Mutating a minibinder against EcoKMrr

A tryptophan stands out on the surface of EcoKMrr, a protein from Actinomycetota, offering a broad ring and a hydrogen bond donor in a site rich in arginines. Here a minibinder of 75 residues is mutated against that site. All structures and binding effects come from calculation, not experiment.

Target sequence: MVMPTWDEFMAPVLRALQSGETVKRRDLEERVVAAEGLSEDELAEALPSGQLRYRNRIGWATSYLGRADAISRPARGQYAITDAGRRLLADHPNGISEKALRAFVGDPDASYTWKALQGMEARATAITSDPEPVTGLDPEEQIADGIGRINATVADELLTRLHDNSPTFFEQTVINLLVAMGYGGAGGKATVTRTSNDGGIDGIIDQDALGLSRVYVQAKRYAPDNSVGRPELQAFVGALSGKADGGVFITTGRFSKGAAEYAEVVPTRIILIDGARLAGLMIRYGVGVQVKQTLQIVEVDEDFFE

Starting binder: RRRFSADELDEAYFILFNGQDEFDDDIDDEDFTEEERRQYLYTFELLLEINRNYPGFLTPDELARTRFNVRQLRR

In silico complex, binder last:
């Protein structure tokens, strides 16, 4: 017995959504499983991670259909068919192949998400080739890429050291970073109070000499497996009301999806800086790092040769 | 250079195409299981292993984010 390939799952996915209602991912999977009549052995087949193969293939089908605008995500984890998806299914009543989907999209630049998929597919193709895949980067791009990879390792080490040091050290590091970024500099005022609990800071920082633009800053050192939730951001927005024009919330941990969604819809401008972004800013503004080496790129001096 | 099976590459490519949004959705789910944590951890670590064997497979931003994701999942 042969389980459907990922593209053979596309038509069943569209049929499961054909009523036009919004369907949760688990319900969509159940509908597809039932419609295709997958055997107990097919349902139990696992990938190296332990993930089930049929779920992975349905995931690929929904990913491609979404990037082709044949389905949409009206809400997190929920799917609905589009008018384009209805046309695609009507044109291919016996099944939709990868080739048919590509022909349906036509223009590889039809949308940003479809274009991004093409770039990822090209990268995947390169890894399956002989070791001499062309990088596609000119020499200067290769240098920038190499620096970026070095910095990724440095960022990881910075986070380790922030977690291993005292709460007071974290507080001072965040203050140093804000100053290095130009907050509370010459002519501005930094009125930041340190909290005594977890190495946090809380306060208002002027961005300009006259104090006409003020930013409310809160920073929390969290364990790597801990996250900032929506209630904490709601309290943060409440605290800044009437005091500042916007806010920056900084953590060594992450923001939950609910927190990130809240920050996007709240009318007050809020910037969220998770641990990865914090480490990146530290590198960019020279906090906790030092120049190891300077490399010069030269070009022909055209004036010399005239 | 380590060779990667078709199934390993399939999971690696899936996490690259859909990884961060799906991971962000799942990790906040009240029903997020220990098994799901182990599956995600395995797959992000697989990305790092592929990148060590094929330098440039991950962009610098993807590499940094993948390392951060692993940090969040390790106990």
């Amino acid at each position: 017995m042969v389980m459907p390939t990922w593209d053979e799952f596309m038509a069943p996915v569209l049929r499961a959504l054909q009523s036009g209602e919004t369907v949760k991912r688990r319900d969509l999977e159940e509908r597809v499983v039932a419609a295709e009549g997958l055997s107990e052995d097919e349902l139990a087949e696992a990938l190296p991670s332990g993930q089930l193969r049929y779920r992975n293939r349905i995931g690929w089908a929904t990913s491609y259909l979404g990037r082709a605008d044949a389905i949409s995500r009206p809400a997190r984890g929920q799917y609905a068919i589009t008018d384009a998806g209805r046309r695609l299914l009507a044109d291919h009543p016996n099944g939709i192949s990868e080739k048919a989907l590509r022909a349906f999209v036509g223009d590889p630049d039809a949308s940003y998400t479809w274009k991004a998929l093409q770039g990822m597919e090209a990268r995947a193709t390169a890894i399956t080739s002989d070791p001499e895949p062309v990088t596609g980067l000119d020499p200067e791009e290769q240098i920038a890429d190499g620096i970026g990879r070095i910095n990724a390792t440095v960022a990881d080490e910075l986070l380790t050291r922030l977690h291993d040091n005292s709460p007071t050290f974290f507080e001072q590091t965040v203050i140093n970073l804000l100053v290095a970024m130009g907050y509370g500099g010459a002519g501005g005022k930094a009125t930041v109070t340190r909290t005594s609990n977890d190495g946090g800071i809380d306060g208002i920082i002027d961005q300009d000499a006259l104090g006409l633009s003020r930013v409310y800053v809160q920073a929390k050192r969290y364990a790597p497996d801990n996250s900032v939730g929506r209630p904490e951001l709601q309290a943060f927005v409440g605290a800044l009301s009437g005091k500042a024009d916007g806010g920056v919330f900084i953590t060594t941990g992450r923001f939950s999806k609910g927190a990130a969604e809240y920050a996007e819809v709240v009318p007050t401008r809020i910037i969220l800086i998770d641990g990865a972004r914090l480490a990146g800013l530290m590198i960019r503004y020279g906090v906790g790092v030092q120049v190891k080496q300077t490399l010069q790129i030269v070009e022909v001096d055209e004036d010399f040769f005239e | 250079r380590r060779r990667f099976s078709a199934d390993e590459l399939d999971e690696a490519y899936f996490i690259l195409f859909n990884g961060q949004d799906e991971f962000d959705d799942d990790i906040d789910d009240e029903d997020f299981t220990e098994e799901e944590r182990r599956q995600y951890l395995y797959t992000f670590e697989l990305l790092l292993e592929i990148n060590r064997n094929y330098p440039g497979f991950l962009t610098p931003d993807e590499l940094a984010r993948t390392r951060f994701n692993v940090r969040q999942l390790r106990r």

The binder's first helix surrounds the tryptophan, target Trp60, with Asp10, Tyr13 and Phe14, then runs into an acidic stretch facing target Arg73, Arg76 and Arg254. Its second helix meets the target loop around Ser49, and its third lies along target Ala152 and Leu159. Each mutant is built on and compared with the current lead, which is initially this starting design.

1. D7N+E11Y+G56Y+E62W is predicted to impair binding severely. In the current lead, binder Asp7 and Glu62 form salt bridges with target Arg53 and Arg123, and binder Glu11 hydrogen bonds to target Ser49. The mutant cannot be placed reliably on the target. Removing acids from a basic site is a plausible cause, but no single mutation can be blamed.

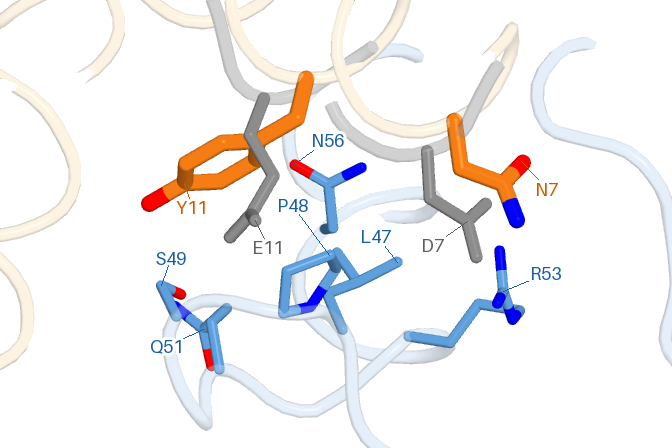
E11Y and D7N are overlaid on the earlier pose near target Leu47, Ser49 and Arg53, with old side chains gray, new ones orange and target residues blue. In every panel, a dashed line is a polar contact in that particular model; only those that persist from model to model count as bonds in the text.

2. D21E+E22F ranks higher and becomes the current lead. Binder Asp21, in the first helix, only grazes target Arg73, whereas the longer glutamate forms a salt bridge with it. Binder Phe22 gives up a salt bridge to target Arg25 and finds no stable partner as the binder shifts. The added reach at position 21 may explain the gain, though the mutations are not tested apart.

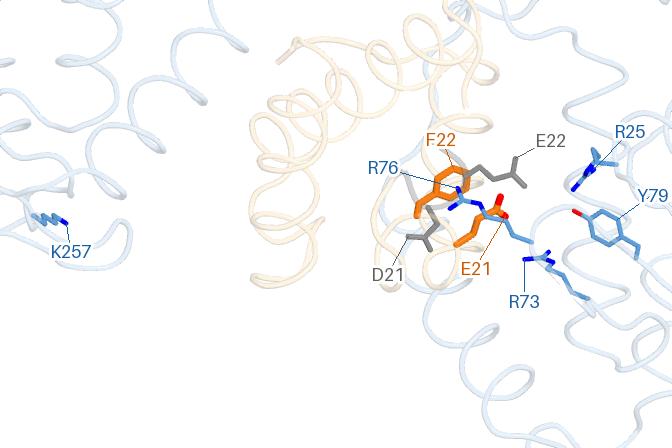
D21E and E22F are shown with target Arg25, Arg73, Arg76 and Tyr79.

3. Y13L is favored by the calculation and is carried forward. Binder Tyr13 rests against target Trp60 and Ala124 and hydrogen bonds to the Ala124 backbone. Leucine loses that bond but keeps the nonpolar contacts and adds target Met120, while a shift in pose lets binder Asn18 bond to target Arg67. This hydrophobic patch seems to suit a compact aliphatic side chain.

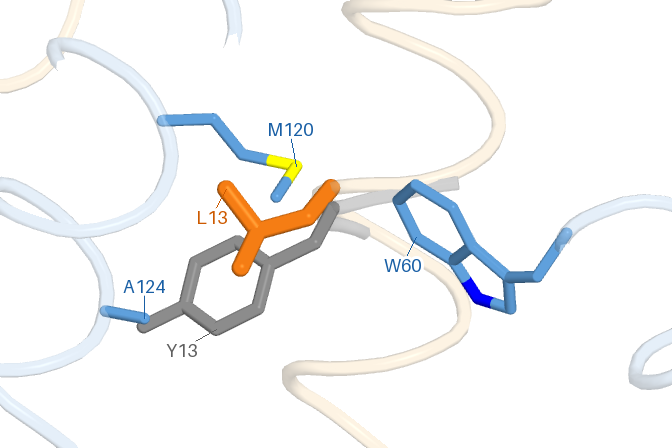
Y13L is shown with target Trp60, Met120 and Ala124, with the old binder overlaid on the new pose.

4. For I50Q, the predicted effect is strongly negative. Binder Ile50, in the second helix, only brushes target Ile127, yet the mutant has no dependable pose. So slight a contact does not explain the result; the isoleucine may instead support the binder's own fold.

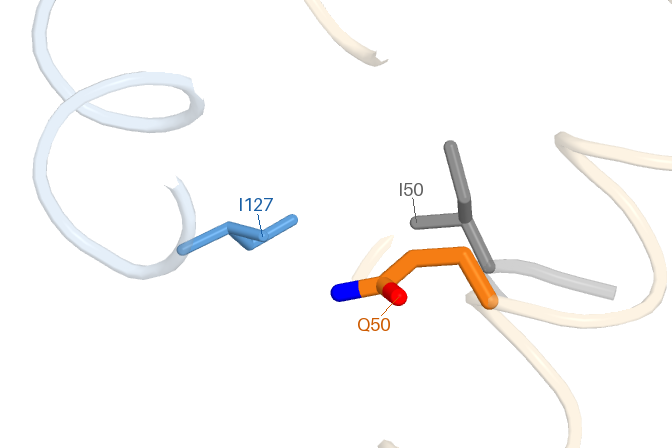
I50Q is overlaid on the earlier pose beside target Ile127.

5. D24E+T43I leaves predicted binding essentially unchanged and is not kept. Either acid at binder position 24 forms a salt bridge with target Arg76, and binder Ile43 sits more closely against target Ser49 than threonine does. Closer contact with the same partners apparently adds little.

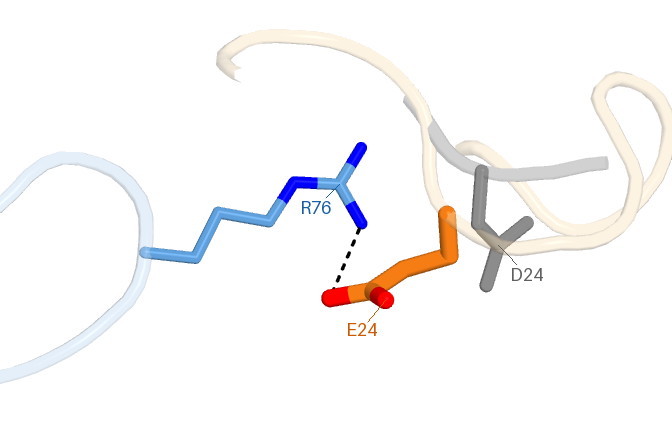
D24E is shown with target Arg76.

6. D10P ranks far lower. Binder Asp10 hydrogen bonds to target Asn56 and Trp60, and with proline there the calculation finds no convincing arrangement. Proline cannot make these side-chain bonds and tends to distort helices, so either effect could be responsible.

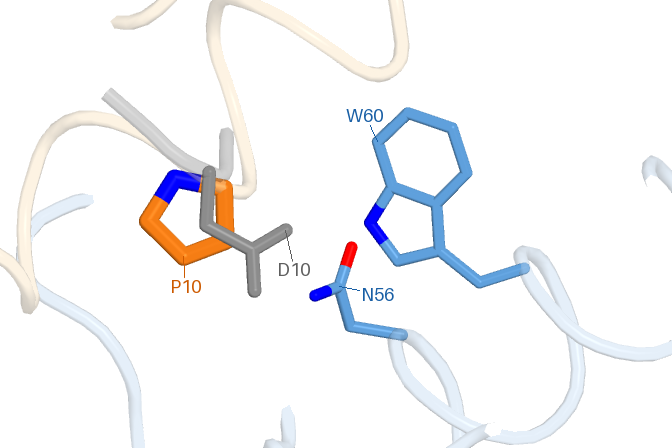
D10P is overlaid on the earlier pose near target Asn56 and Trp60.

7. R1Y+R3W+D10L+Q39Y is strongly disfavored by the calculation. Binder Leu10 still touches target Trp60 but cannot hydrogen bond to it or to Asn56. The bonds from binder Arg3 and Gln39 to the target backbone, at Pro131 and Gly50, also disappear. The result fits a need for aspartate at position 10, although the other mutations may share the cost.

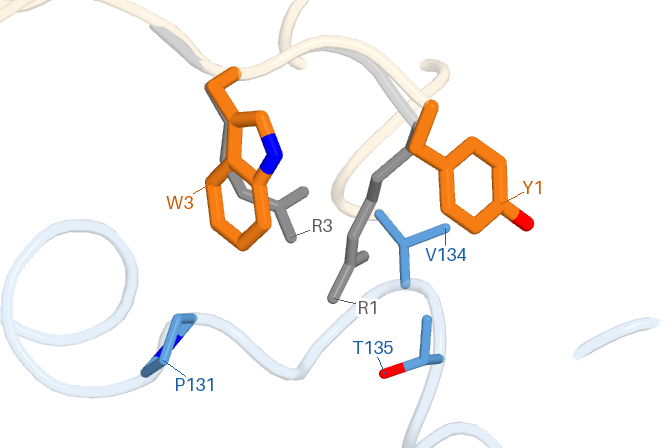
R3W and R1Y are shown near target Pro131, Val134 and Thr135, with the old binder overlaid on the new pose.

8. I15L+D24E+D28E+N53D is predicted to improve binding, and all four mutations pass into the current lead. As the pose shifts, binder Glu24 pairs with target Arg254 in place of Arg76. Binder Glu28 reaches target Ser256 and Lys257, where the aspartate has no lasting contact. Binder positions 15 and 53 have no stable target partner before or after. The longer acids offer the most visible explanation, but D24E brings no gain in mutant 5, so any benefit from it probably depends on its companions.

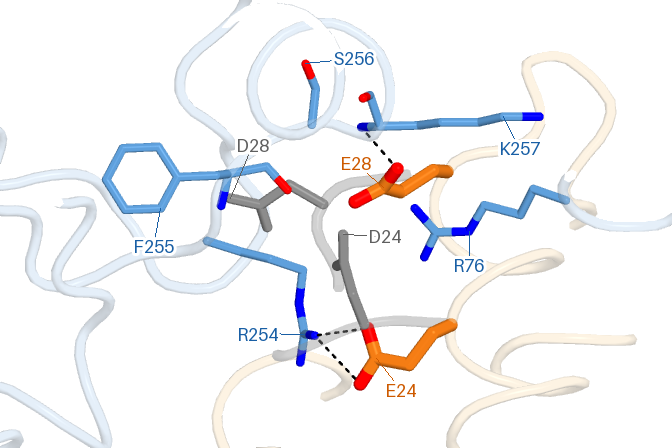
D28E and D24E are shown with target Arg76, Arg254, Ser256 and Lys257, with the old binder overlaid on the new pose.

9. F57D has a negative predicted effect. Binder Phe57, in the loop before the third helix, lies against target Arg123 and Ile127. Aspartate keeps the backbone hydrogen bond to Arg123 and the contact with Ile127, but no longer lies along the arginine, and the binder moves. An arginine can apparently be better served by a ring than by an opposite charge.

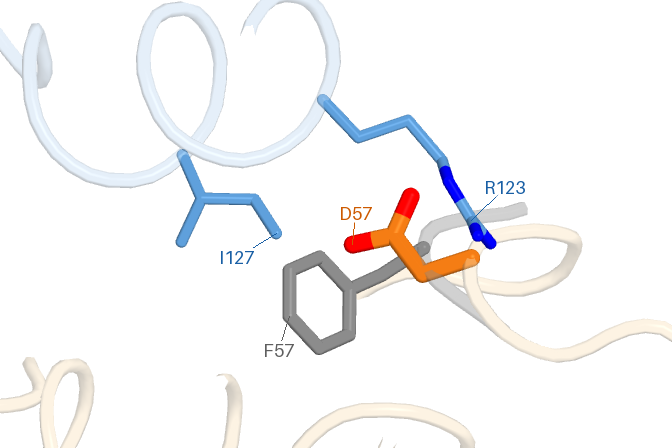
F57D is shown with target Arg123 and Ile127.

10. F22E+E28D+T43L+F68A ranks lower. Binder Phe68, in the third helix, nestles among target Leu159, Arg254, Gly275 and Ala276, and alanine loses these contacts. Binder Phe22, which by now rests on target Arg25 and Gly59, also loses its partners when replaced, as does binder Glu28. Lost packing is the likely cost, though it cannot be assigned to one position.

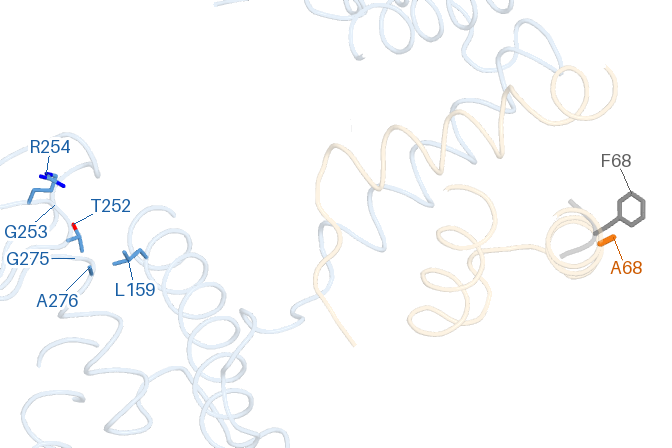
F68A is shown with target Leu159, Arg254, Gly275 and Ala276.

11. The calculation strongly disfavors N18Q+R71W. Binder Gln18 keeps the hydrogen bond to target Ser63 but drops the one to Arg67. Binder Arg71 runs along target Leu159 and Thr160 and bonds to the threonine, whereas tryptophan holds no stable contact. Both sites may need a polar group at a particular distance.

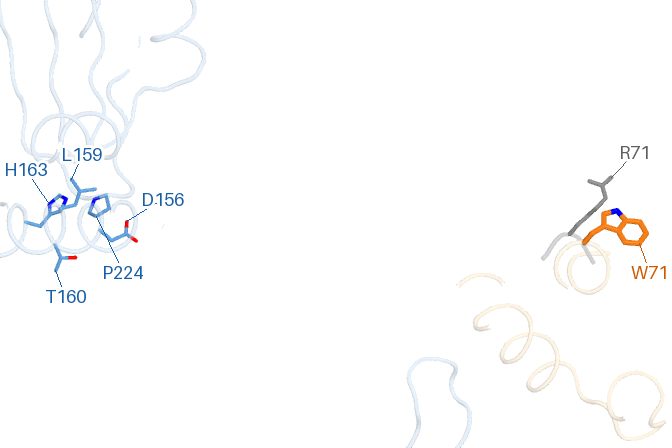
R71W is shown with target Asp156, Leu159, Thr160 and Pro224.

12. P55L ranks about level with the current lead, which stays. Binder Pro55, in a loop, skims target Pro133 and Arg149, while leucine meets target Gln142. Salt bridges appear elsewhere as other contacts fade, and the changes may simply cancel.

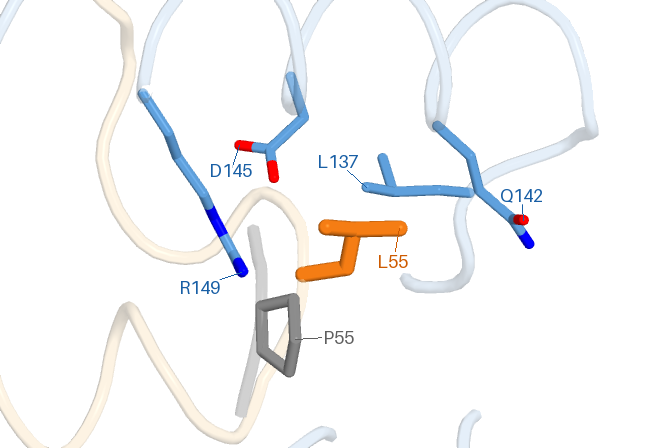
P55L is shown with target Leu137, Gln142, Asp145 and Arg149.

13. For R65K, the predicted effect is neutral, and the mutation is not retained. Binder Arg65 forms a salt bridge with target Asp274 but also sits near the like charge of target Arg254. Lysine engages neither, perhaps shedding an attraction and a repulsion together.

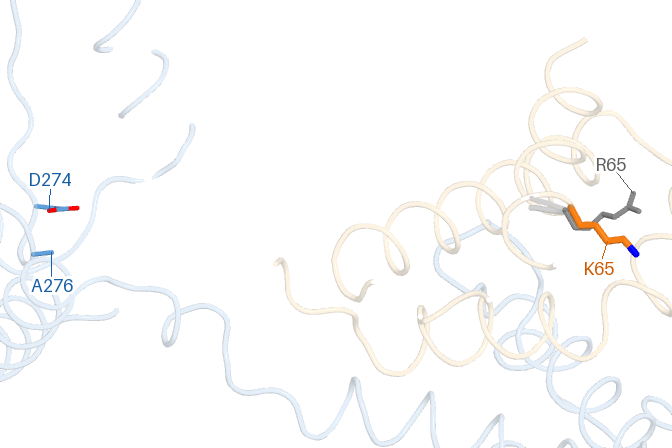
R65K is shown with target Asp274 and Ala276.

14. L13Q+F22E+E28D+Q72F is predicted to impair binding greatly. Binder Gln13 touches the same residues as leucine, but places a polar amide against target Trp60 and Met120. Binder Glu22 scarcely reaches target Arg25, and binder Phe72 loses a hydrogen bond to the target Pro224 backbone. Binder Asp28 does gain a salt bridge with target Arg254. Burying the amide may be costly, but this mutant does not isolate it.

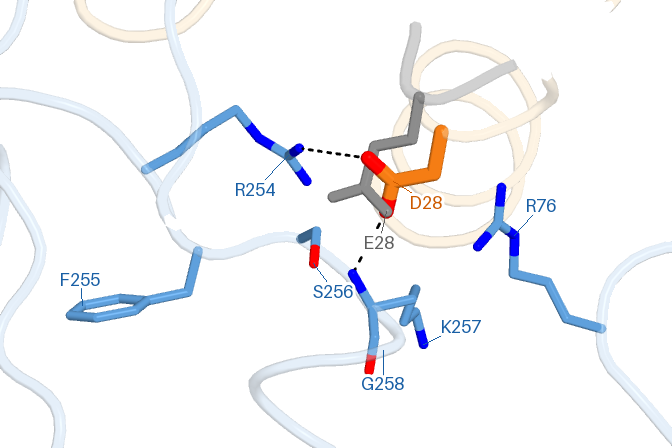
E28D is shown with target Arg76, Arg254, Ser256 and Lys257.

15. E8R+F17Y+R65N+Q72I is neither favored nor disfavored, so the current lead stands. Binder Arg8 keeps the contact with target Pro48, and binder Tyr17 stays on target Met120 while adding a hydrogen bond to Arg123. Binder positions 65 and 72 lose their bonds to target Asp274 and Pro224. These positions may be tolerant, or gains may offset losses.

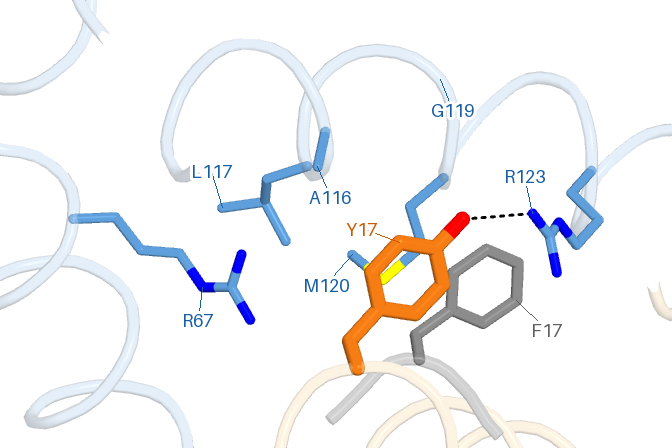
F17Y is shown with target Arg67, Leu117, Met120 and Arg123.

16. S5T+F22E+E24D+R65E ranks lower. None of the new side chains holds a lasting target contact. The binder loses the packing of its Phe22 and its salt bridges to target Arg254 and Asp274. Since the Asp274 bridge is dispensable in mutants 13 and 15, positions 22 and 24 are likelier causes, though an acid at 65 could also hurt.

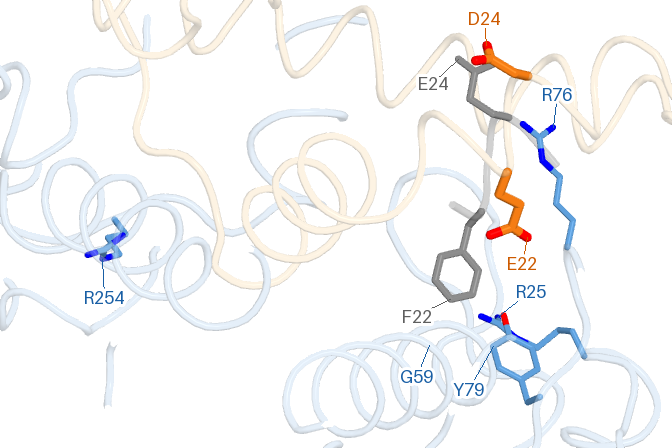
F22E and E24D are shown with target Arg25, Gly59, Arg76 and Arg254.

The best design overall is mutant 8, which carries Y13L+I15L+D21E+E22F+D24E+D28E+N53D. It ranks far higher than the start, and its interface is modelled with confidence.

Final binder: RRRFSADELDEALFLLFNGQEFFEDDIEDEDFTEEERRQYLYTFELLLEINRDYPGFLTPDELARTRFNVRQLRR

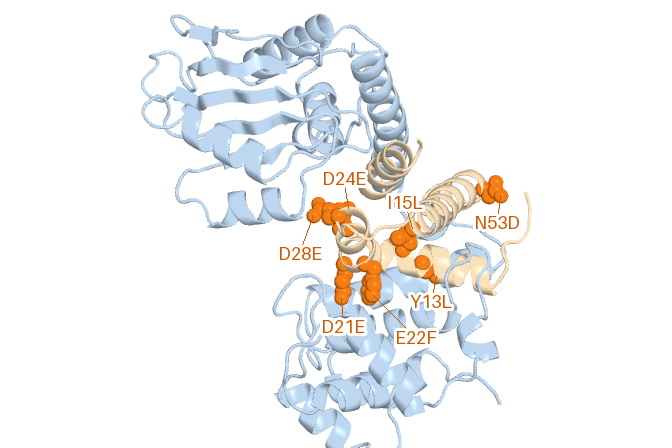
The whole final complex is shown with the target pale blue, the binder pale orange and side chains that differ from the start as orange spheres.

The predictions favor a first helix that meets both sides of target Trp60's chemistry: a hydrogen-bonding aspartate at binder position 10 and a compact hydrophobic leucine at 13. Further along, they favor glutamates at 21, 24 and 28, long enough to reach the basic surface around target Arg73, Arg254 and Lys257, together with phenylalanine at 22. These last preferences rest on combined mutations, as does the case for keeping binder Asp7, Glu11, Asn18, Glu62, Phe68 and Arg71. Single mutations support keeping binder Phe57 against target Arg123 and Ile127, and binder Ile50 despite its minimal contact.

Binder positions 55 and 65 appear to allow some variety. The predictions disfavor proline at 10, glutamine at 50 and aspartate at 57, along with combinations that remove the binder's hydrogen-bonding anchors or replace its interface leucine and phenylalanines with polar or tiny side chains. Basic as this site is, they favor acids where these can reach a partner, and hydrophobic side chains where the target offers a surface to lie against.